Researcher: The target is a DUF4258 domain-containing protein from the Terrabacteria group: MDIKQIRNKILTGEWVLSQHARKRAGQRCVKNFEIVIAIANGEILENYPEDQRGHSCLVLGYTKDGKALHAVCGFDPCGTLVIITVYFPEPPKWKDPKTRGKDV

The starting nanobody is: DVQLVESGGGLVQAGGSLRLSCAASGFTIRSYLVYWGRQAPGKGREWVSYINGEGGIIAYASSVKGRFTISRDNAKNTLYLQMNNLKPEDTALYYCAKLIEDDPSGGVSWGQGTQVTVSS

Backbone model:
Amino acid sequence: MDIKQIRNKILTGEWVLSQHARKRAGQRCVKNFEIVIAIANGEILENYPEDQRGHSCLVLGYTKDGKALHAVCGFDPCGTLVIITVYFPEPPKWKDPKTRGKDV
Amino acid sequence: DVQLVESGGGLVQAGGSLRLSCAASGFTIRSYLVYWGRQAPGKGREWVSYINGEGGIIAYASSVKGRFTISRDNAKNTLYLQMNNLKPEDTALYYCAKLIEDDPSGGVSWGQGTQVTVSS
Repeated sequence: MDIKQIRNKILTGEWVLSQHARKRAGQRCVKNFEIVIAIANGEILENYPEDQRGHSCLVLGYTKDGKALHAVCGFDPCGTLVIITVYFPEPPKWKDPKTRGKDV
Repeated sequence: DVQLVESGGGLVQAGGSLRLSCAASGFTIRSYLVYWGRQAPGKGREWVSYINGEGGIIAYASSVKGRFTISRDNAKNTLYLQMNNLKPEDTALYYCAKLIEDDPSGGVSWGQGTQVTVSS
């Protein structure tokens, strides 16, 4: 996964939210522009080459207000960027925006 | 109905300048993420610059940073792109775009575009 390719897709409108990502964004009152900004200025934190949809990755970015946002992203067969899920990293799963917590 | 109408394109010599305009209707540009993209012949679309909502967050693609300036006039509901020191590689169809909020598919509304041709 290439962050430059992801950034171009998010900023050229060649992206979609999955049903799951839309539900999570709605539950958190996260608007599309906040997702776009976070990904556009984001970095790849983890790669998931064994995802069921093919290769996916975790992007860490920050909303307009500076809140850390995680977005799981992949590409569909047509090259469209799919935002698979979005969430705010929180304990205990995430010790901080970049560091996973312990498995317990 | 959302409409975006670009103008100001044309033929210009390398090193020259152009100012593009994007007249918006059906929405208030102050309230949305709006931006410029371009597409050169035989290439995919690429982003150029965006300006975000009321806060005025502004970013540029590395290929145009320092040469292009995005701005808006909220009273005229118009987005601008000032392009200085133009290069032949800037030749493209330039379009403005508006992020679609609350659409489950995501995506953007596109203008029709205005052609910019930079001669060497």

Modeller: Every structure and effect on binding here is a computed prediction, not a measurement.

Researcher: What happens to binding with V108L in the binder's CDR3?

Modeller: It is predicted to improve. Valine rests against target G13, while the longer leucine also reaches target T12. Binder P104 gains a backbone-to-backbone hydrogen bond with target L17 too, so both changes may contribute. This candidate becomes the baseline.

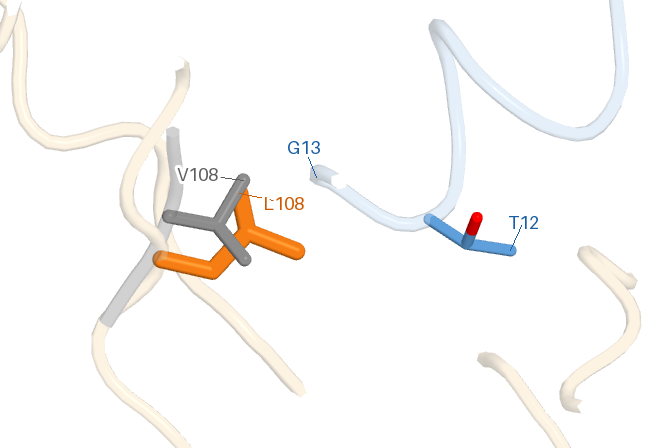
V108L beside target T12 and G13, with the old side chain gray, the new one orange and target residues blue. Only one of the repeated predictions is pictured each time, with dashes for its possible hydrogen bonds; the text follows the consensus of the predictions, so the two can differ.

Researcher: Does S105M give the target a stronger partner than the baseline?

Modeller: No, a far weaker one, by prediction. This CDR3 serine only grazes target G13, W15 and V16. With methionine the binder cannot be placed reliably, perhaps because a long side chain lacks room there.

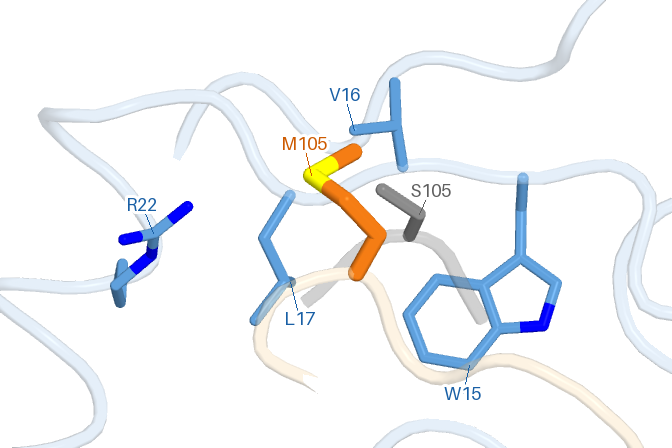
S105M laid onto the earlier pose, with target W15, V16, L17 and R22.

Researcher: Any binding penalty from P104M?

Modeller: Yes, a large predicted penalty. Besides its backbone bond to target L17, this CDR3 proline leans on target R22. Methionine leaves the binding geometry uncertain, so there are no new contacts to explain the loss.

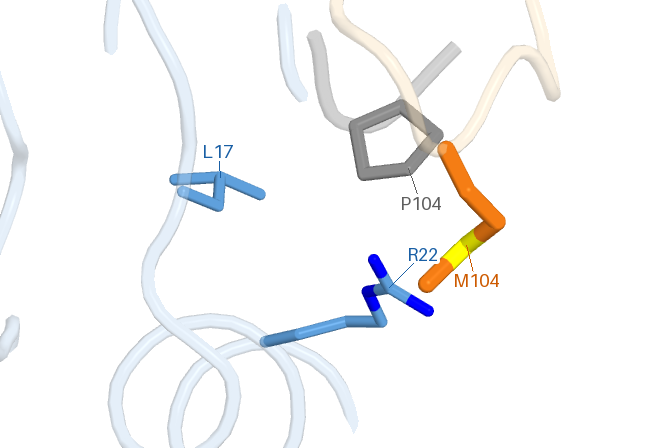
P104M laid onto the earlier pose, with target L17 and R22.

Researcher: Would L33F, in CDR1, hurt how the binder sticks?

Modeller: Yes, it's predicted to hurt badly. Binder L33 sits against target V36, and no dependable arrangement emerges with phenylalanine. Both are hydrophobic, so the ring's size or shape may be the trouble.

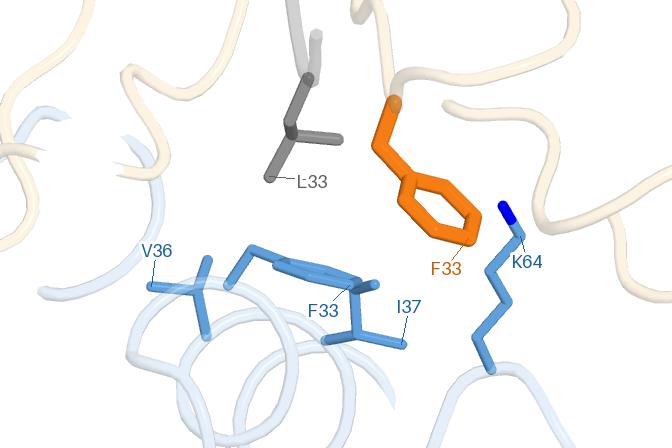
Binder L33F with target F33, V36, I37 and K64.

Researcher: Does E101I improve binding, or is it a liability?

Modeller: It's a serious predicted liability. This CDR3 glutamate lies against target K31 and N32 and hydrogen-bonds to the backbone of N32 and F33. Isoleucine's side chain cannot form such bonds, which may be why the candidate finds no convincing placement.

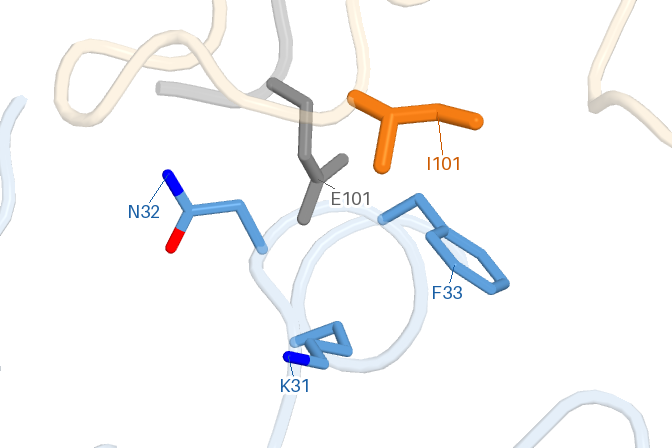
E101I with target K31, N32 and F33.

Researcher: What happens if we go with P104D?

Modeller: Predicted binding improves greatly, and the pose shifts. Where proline meets target L17 and R22, aspartate lies against target K31 and hydrogen-bonds with N32. A short acidic residue plausibly suits that polar, lysine-bearing patch better than proline or methionine.

Binder S31, Y35 and Y50 gain hydrogen bonds to target K64, L11 and A40, respectively, while binder L33, R45 and I57 lose contacts with target V36, N8 and K64. The benefit may therefore reflect the whole rearrangement. The baseline is now V108L+P104D.

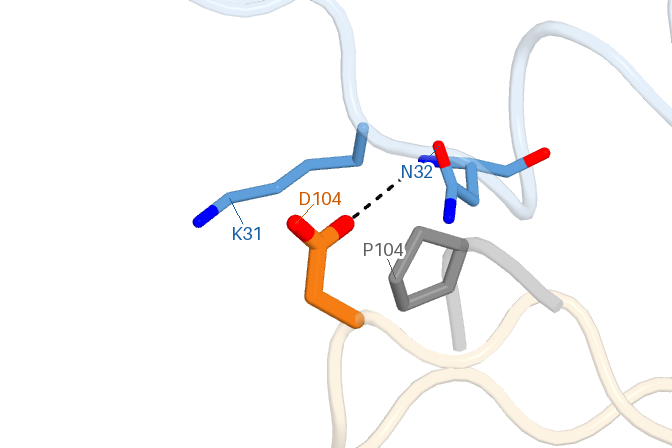
P104D with target K31 and N32, the old binder laid onto the new pose.

Researcher: Does Y32H make a stronger partner than this baseline?

Modeller: No, an equivalent one is expected. Neither residue at this CDR1 position keeps steady contact with the target, which probably explains the indifference. Tyrosine stays.

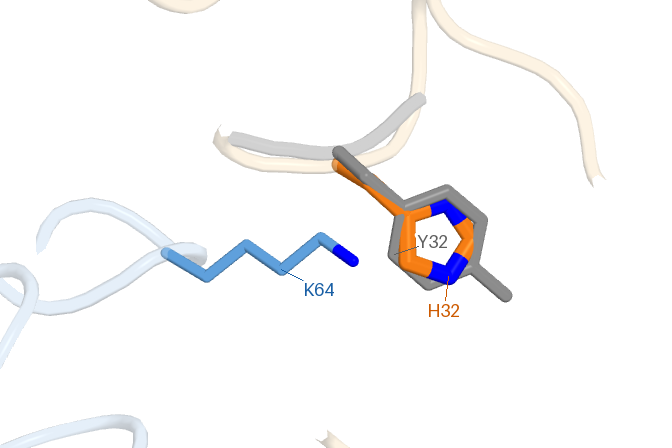
Y32H with target K64.

Researcher: Is there a penalty for S31R?

Modeller: None is predicted, and no bonus either. This CDR1 position hydrogen-bonds to target K64 through its backbone, which serine and arginine both provide. The baseline keeps serine.

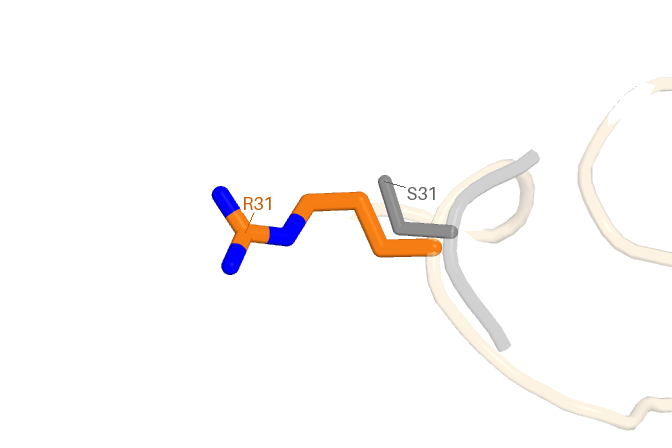
S31R, with no target residue close enough to draw.

Researcher: Would Y35F hurt binding?

Modeller: Yes, it's predicted to hurt. The CDR1 ring still meets target L11, but removing the hydroxyl removes its hydrogen bond to that residue's backbone. Binder W110 also loses contact with target T12. Either loss could contribute.

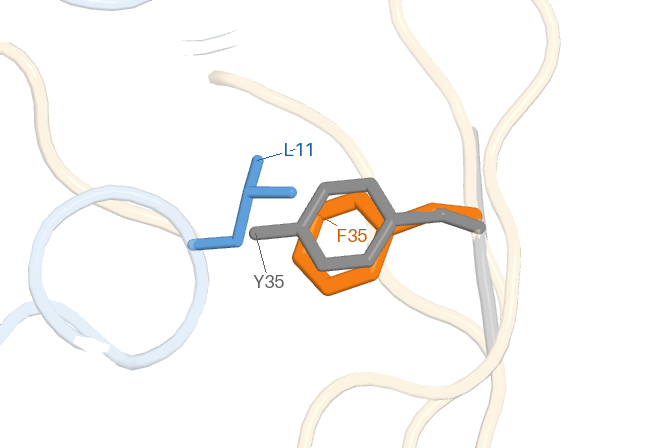
Y35F with target L11.

Researcher: Is Y35L an improvement or a liability?

Modeller: An improvement in modelled binding. Leucine also lacks the hydrogen bond and only brushes target L11, and binder Y50 loses its bond to the backbone of target A40, so the contacts don't explain the gain. Possibly a ring carries a steric cost here that tyrosine's hydroxyl partly repays. The baseline becomes V108L+P104D+Y35L.

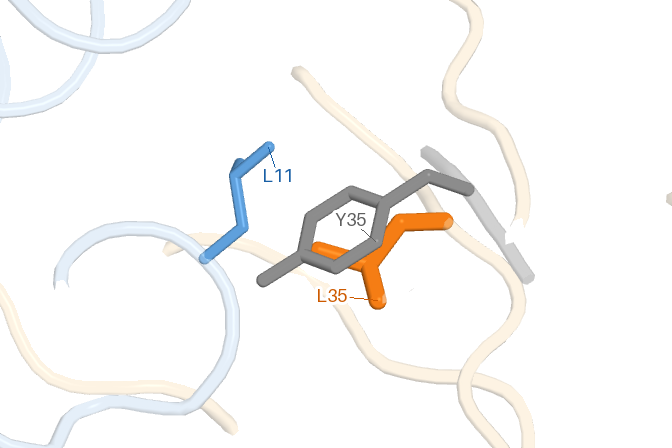
Y35L with target L11.

Researcher: What does L99V do to binding?

Modeller: Predicted binding gets much weaker. This CDR3 leucine covers the hydrophobic target residues F33, V36 and I37; the shorter valine trades I37 for polar N32. Binder E101 also loses the salt bridge it makes with target K64 in this baseline. New contacts from binder L33 to target I37 and binder L108 to target G13 apparently cannot compensate.

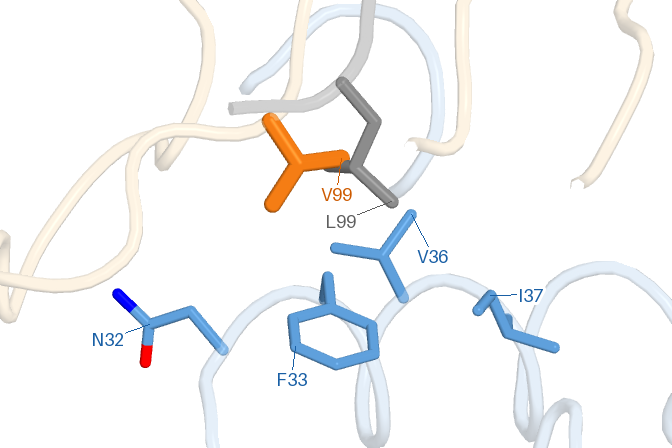
L99V with target N32, F33, V36 and I37.

Researcher: Does the target get a stronger partner with L108Y?

Modeller: No, a comparable one, as modelled. Leucine contacts target T12, whereas tyrosine lies against target L11 and G13 and hydrogen-bonds to the I10 backbone. Binder G106 adds a backbone bond to target W15. The extra contacts bring no net advantage, so leucine remains.

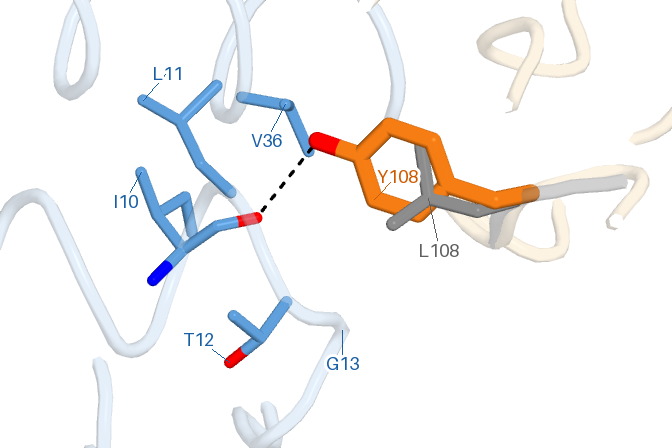
L108Y with target I10, L11, T12, G13 and V36.

Researcher: Any penalty from I100P?

Modeller: Yes, a heavy one is predicted. This CDR3 isoleucine hardly meets target F33, yet proline leaves the binder without a reliable docking position. Proline restricts the backbone and removes its amide hydrogen, so it may distort the loop.

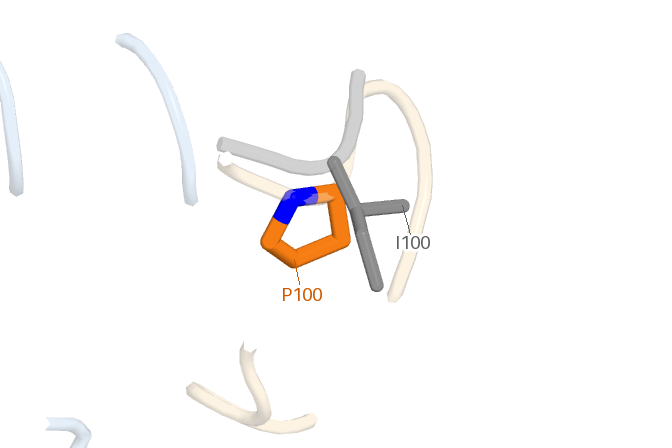
I100P, with no target residue near enough to show.

Researcher: Would S105L hurt the binder's hold on the target?

Modeller: Yes, it's expected to hurt a lot. Serine and leucine both just skim target W15 and N32, so the contacts offer no explanation. Taken with the methionine replacement in the earlier pose, it suggests this position prefers something small or polar.

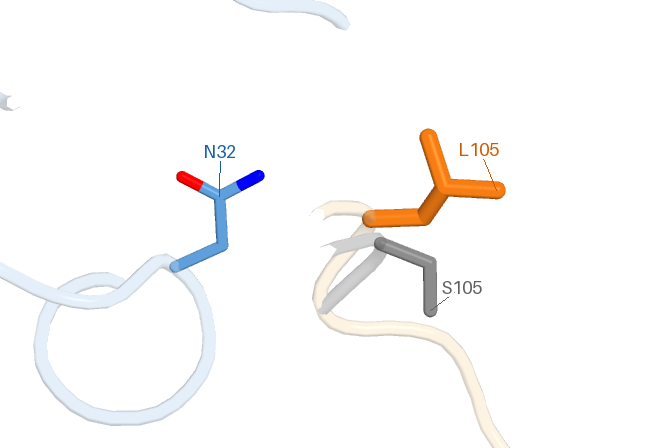
S105L with target N32.

Researcher: Does L35I help, or is it a liability?

Modeller: Neither; it's predicted to be neutral. Isoleucine makes fuller contact with target L11 than leucine does, but either aliphatic shape seems to serve. The baseline keeps leucine.

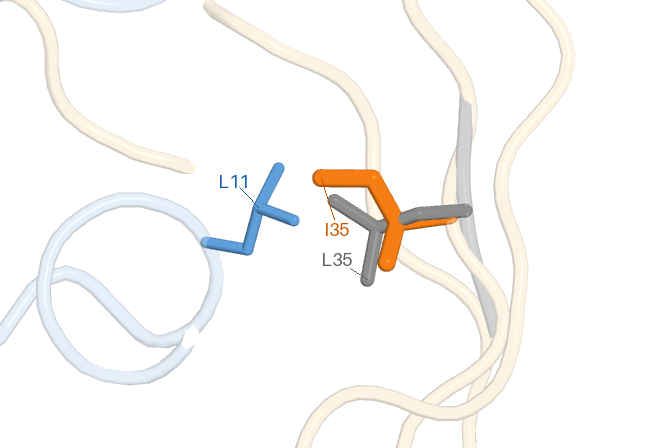
L35I with target L11.

Researcher: What happens to binding with E101D?

Modeller: It is computed to weaken sharply. Aspartate keeps the charge and the contact with target F33 but loses the salt bridge to target K64. Being a carbon shorter, it probably cannot reach the lysine.

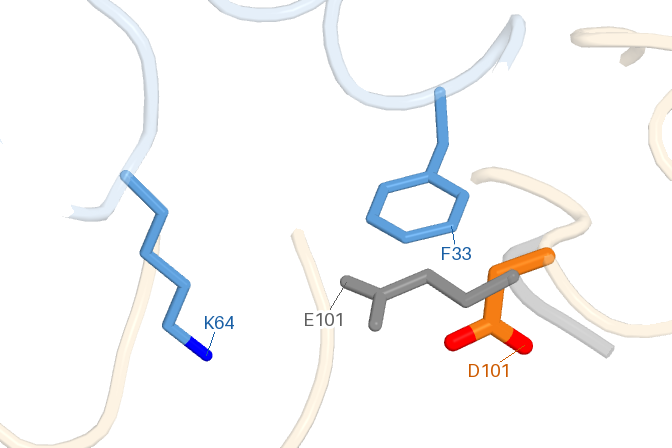
E101D with target F33 and K64.

Researcher: Does G106Y make a stronger partner than the baseline?

Modeller: No, a much weaker one is predicted. This CDR3 glycine lightly touches target W15, N32, F33 and V36. Tyrosine presses against target W15, V16 and N32, and binder D103 gains a salt bridge to target K31. Those gains don't account for the result; the loop may need glycine's small size or backbone freedom.

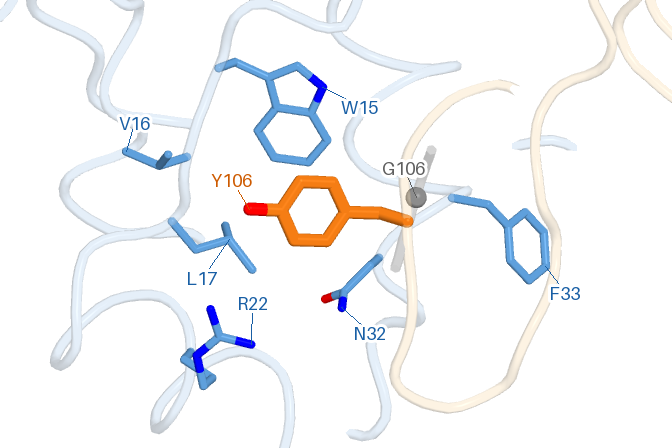
G106Y with target W15, V16, L17, R22, N32 and F33.

Researcher: Which candidate ranks best overall?

Modeller: V108L+P104D+Y35L, which has a confidently modelled interface and is predicted to bind far better than the start. Its sequence is: DVQLVESGGGLVQAGGSLRLSCAASGFTIRSYLVLWGRQAPGKGREWVSYINGEGGIIAYASSVKGRFTISRDNAKNTLYLQMNNLKPEDTALYYCAKLIEDDDSGGLSWGQGTQVTVSS

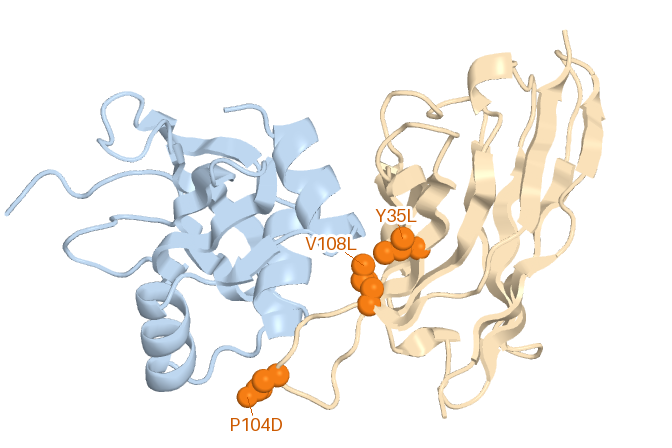
The whole final complex, target pale blue and binder pale orange, with side chains that differ from the start as orange spheres.

Researcher: What does this target want from a binder?

Modeller: In CDR3, the predictions favor side chains with enough reach: leucine at 99 across target F33, V36 and I37, glutamate at 101 for target K64, and leucine or tyrosine at 108 near target T12. They also favor aspartate at 104, whose backbone bonds to target N32. In CDR1, position 35 does best with leucine or isoleucine.

Binder R45, W47 and W110 in the framework and Y50 in CDR2 together cover target R7, N8, L11, T12 and A40, though no replacement tests them. Binder S31 holds target K64 through its backbone and tolerates arginine.

The predictions argue against shortening binder residues 99 or 101, isoleucine at 101, methionine at 104, phenylalanine at 33 or 35, and proline at 100. They also favor keeping 105 and 106 small, even though those residues scarcely touch the target.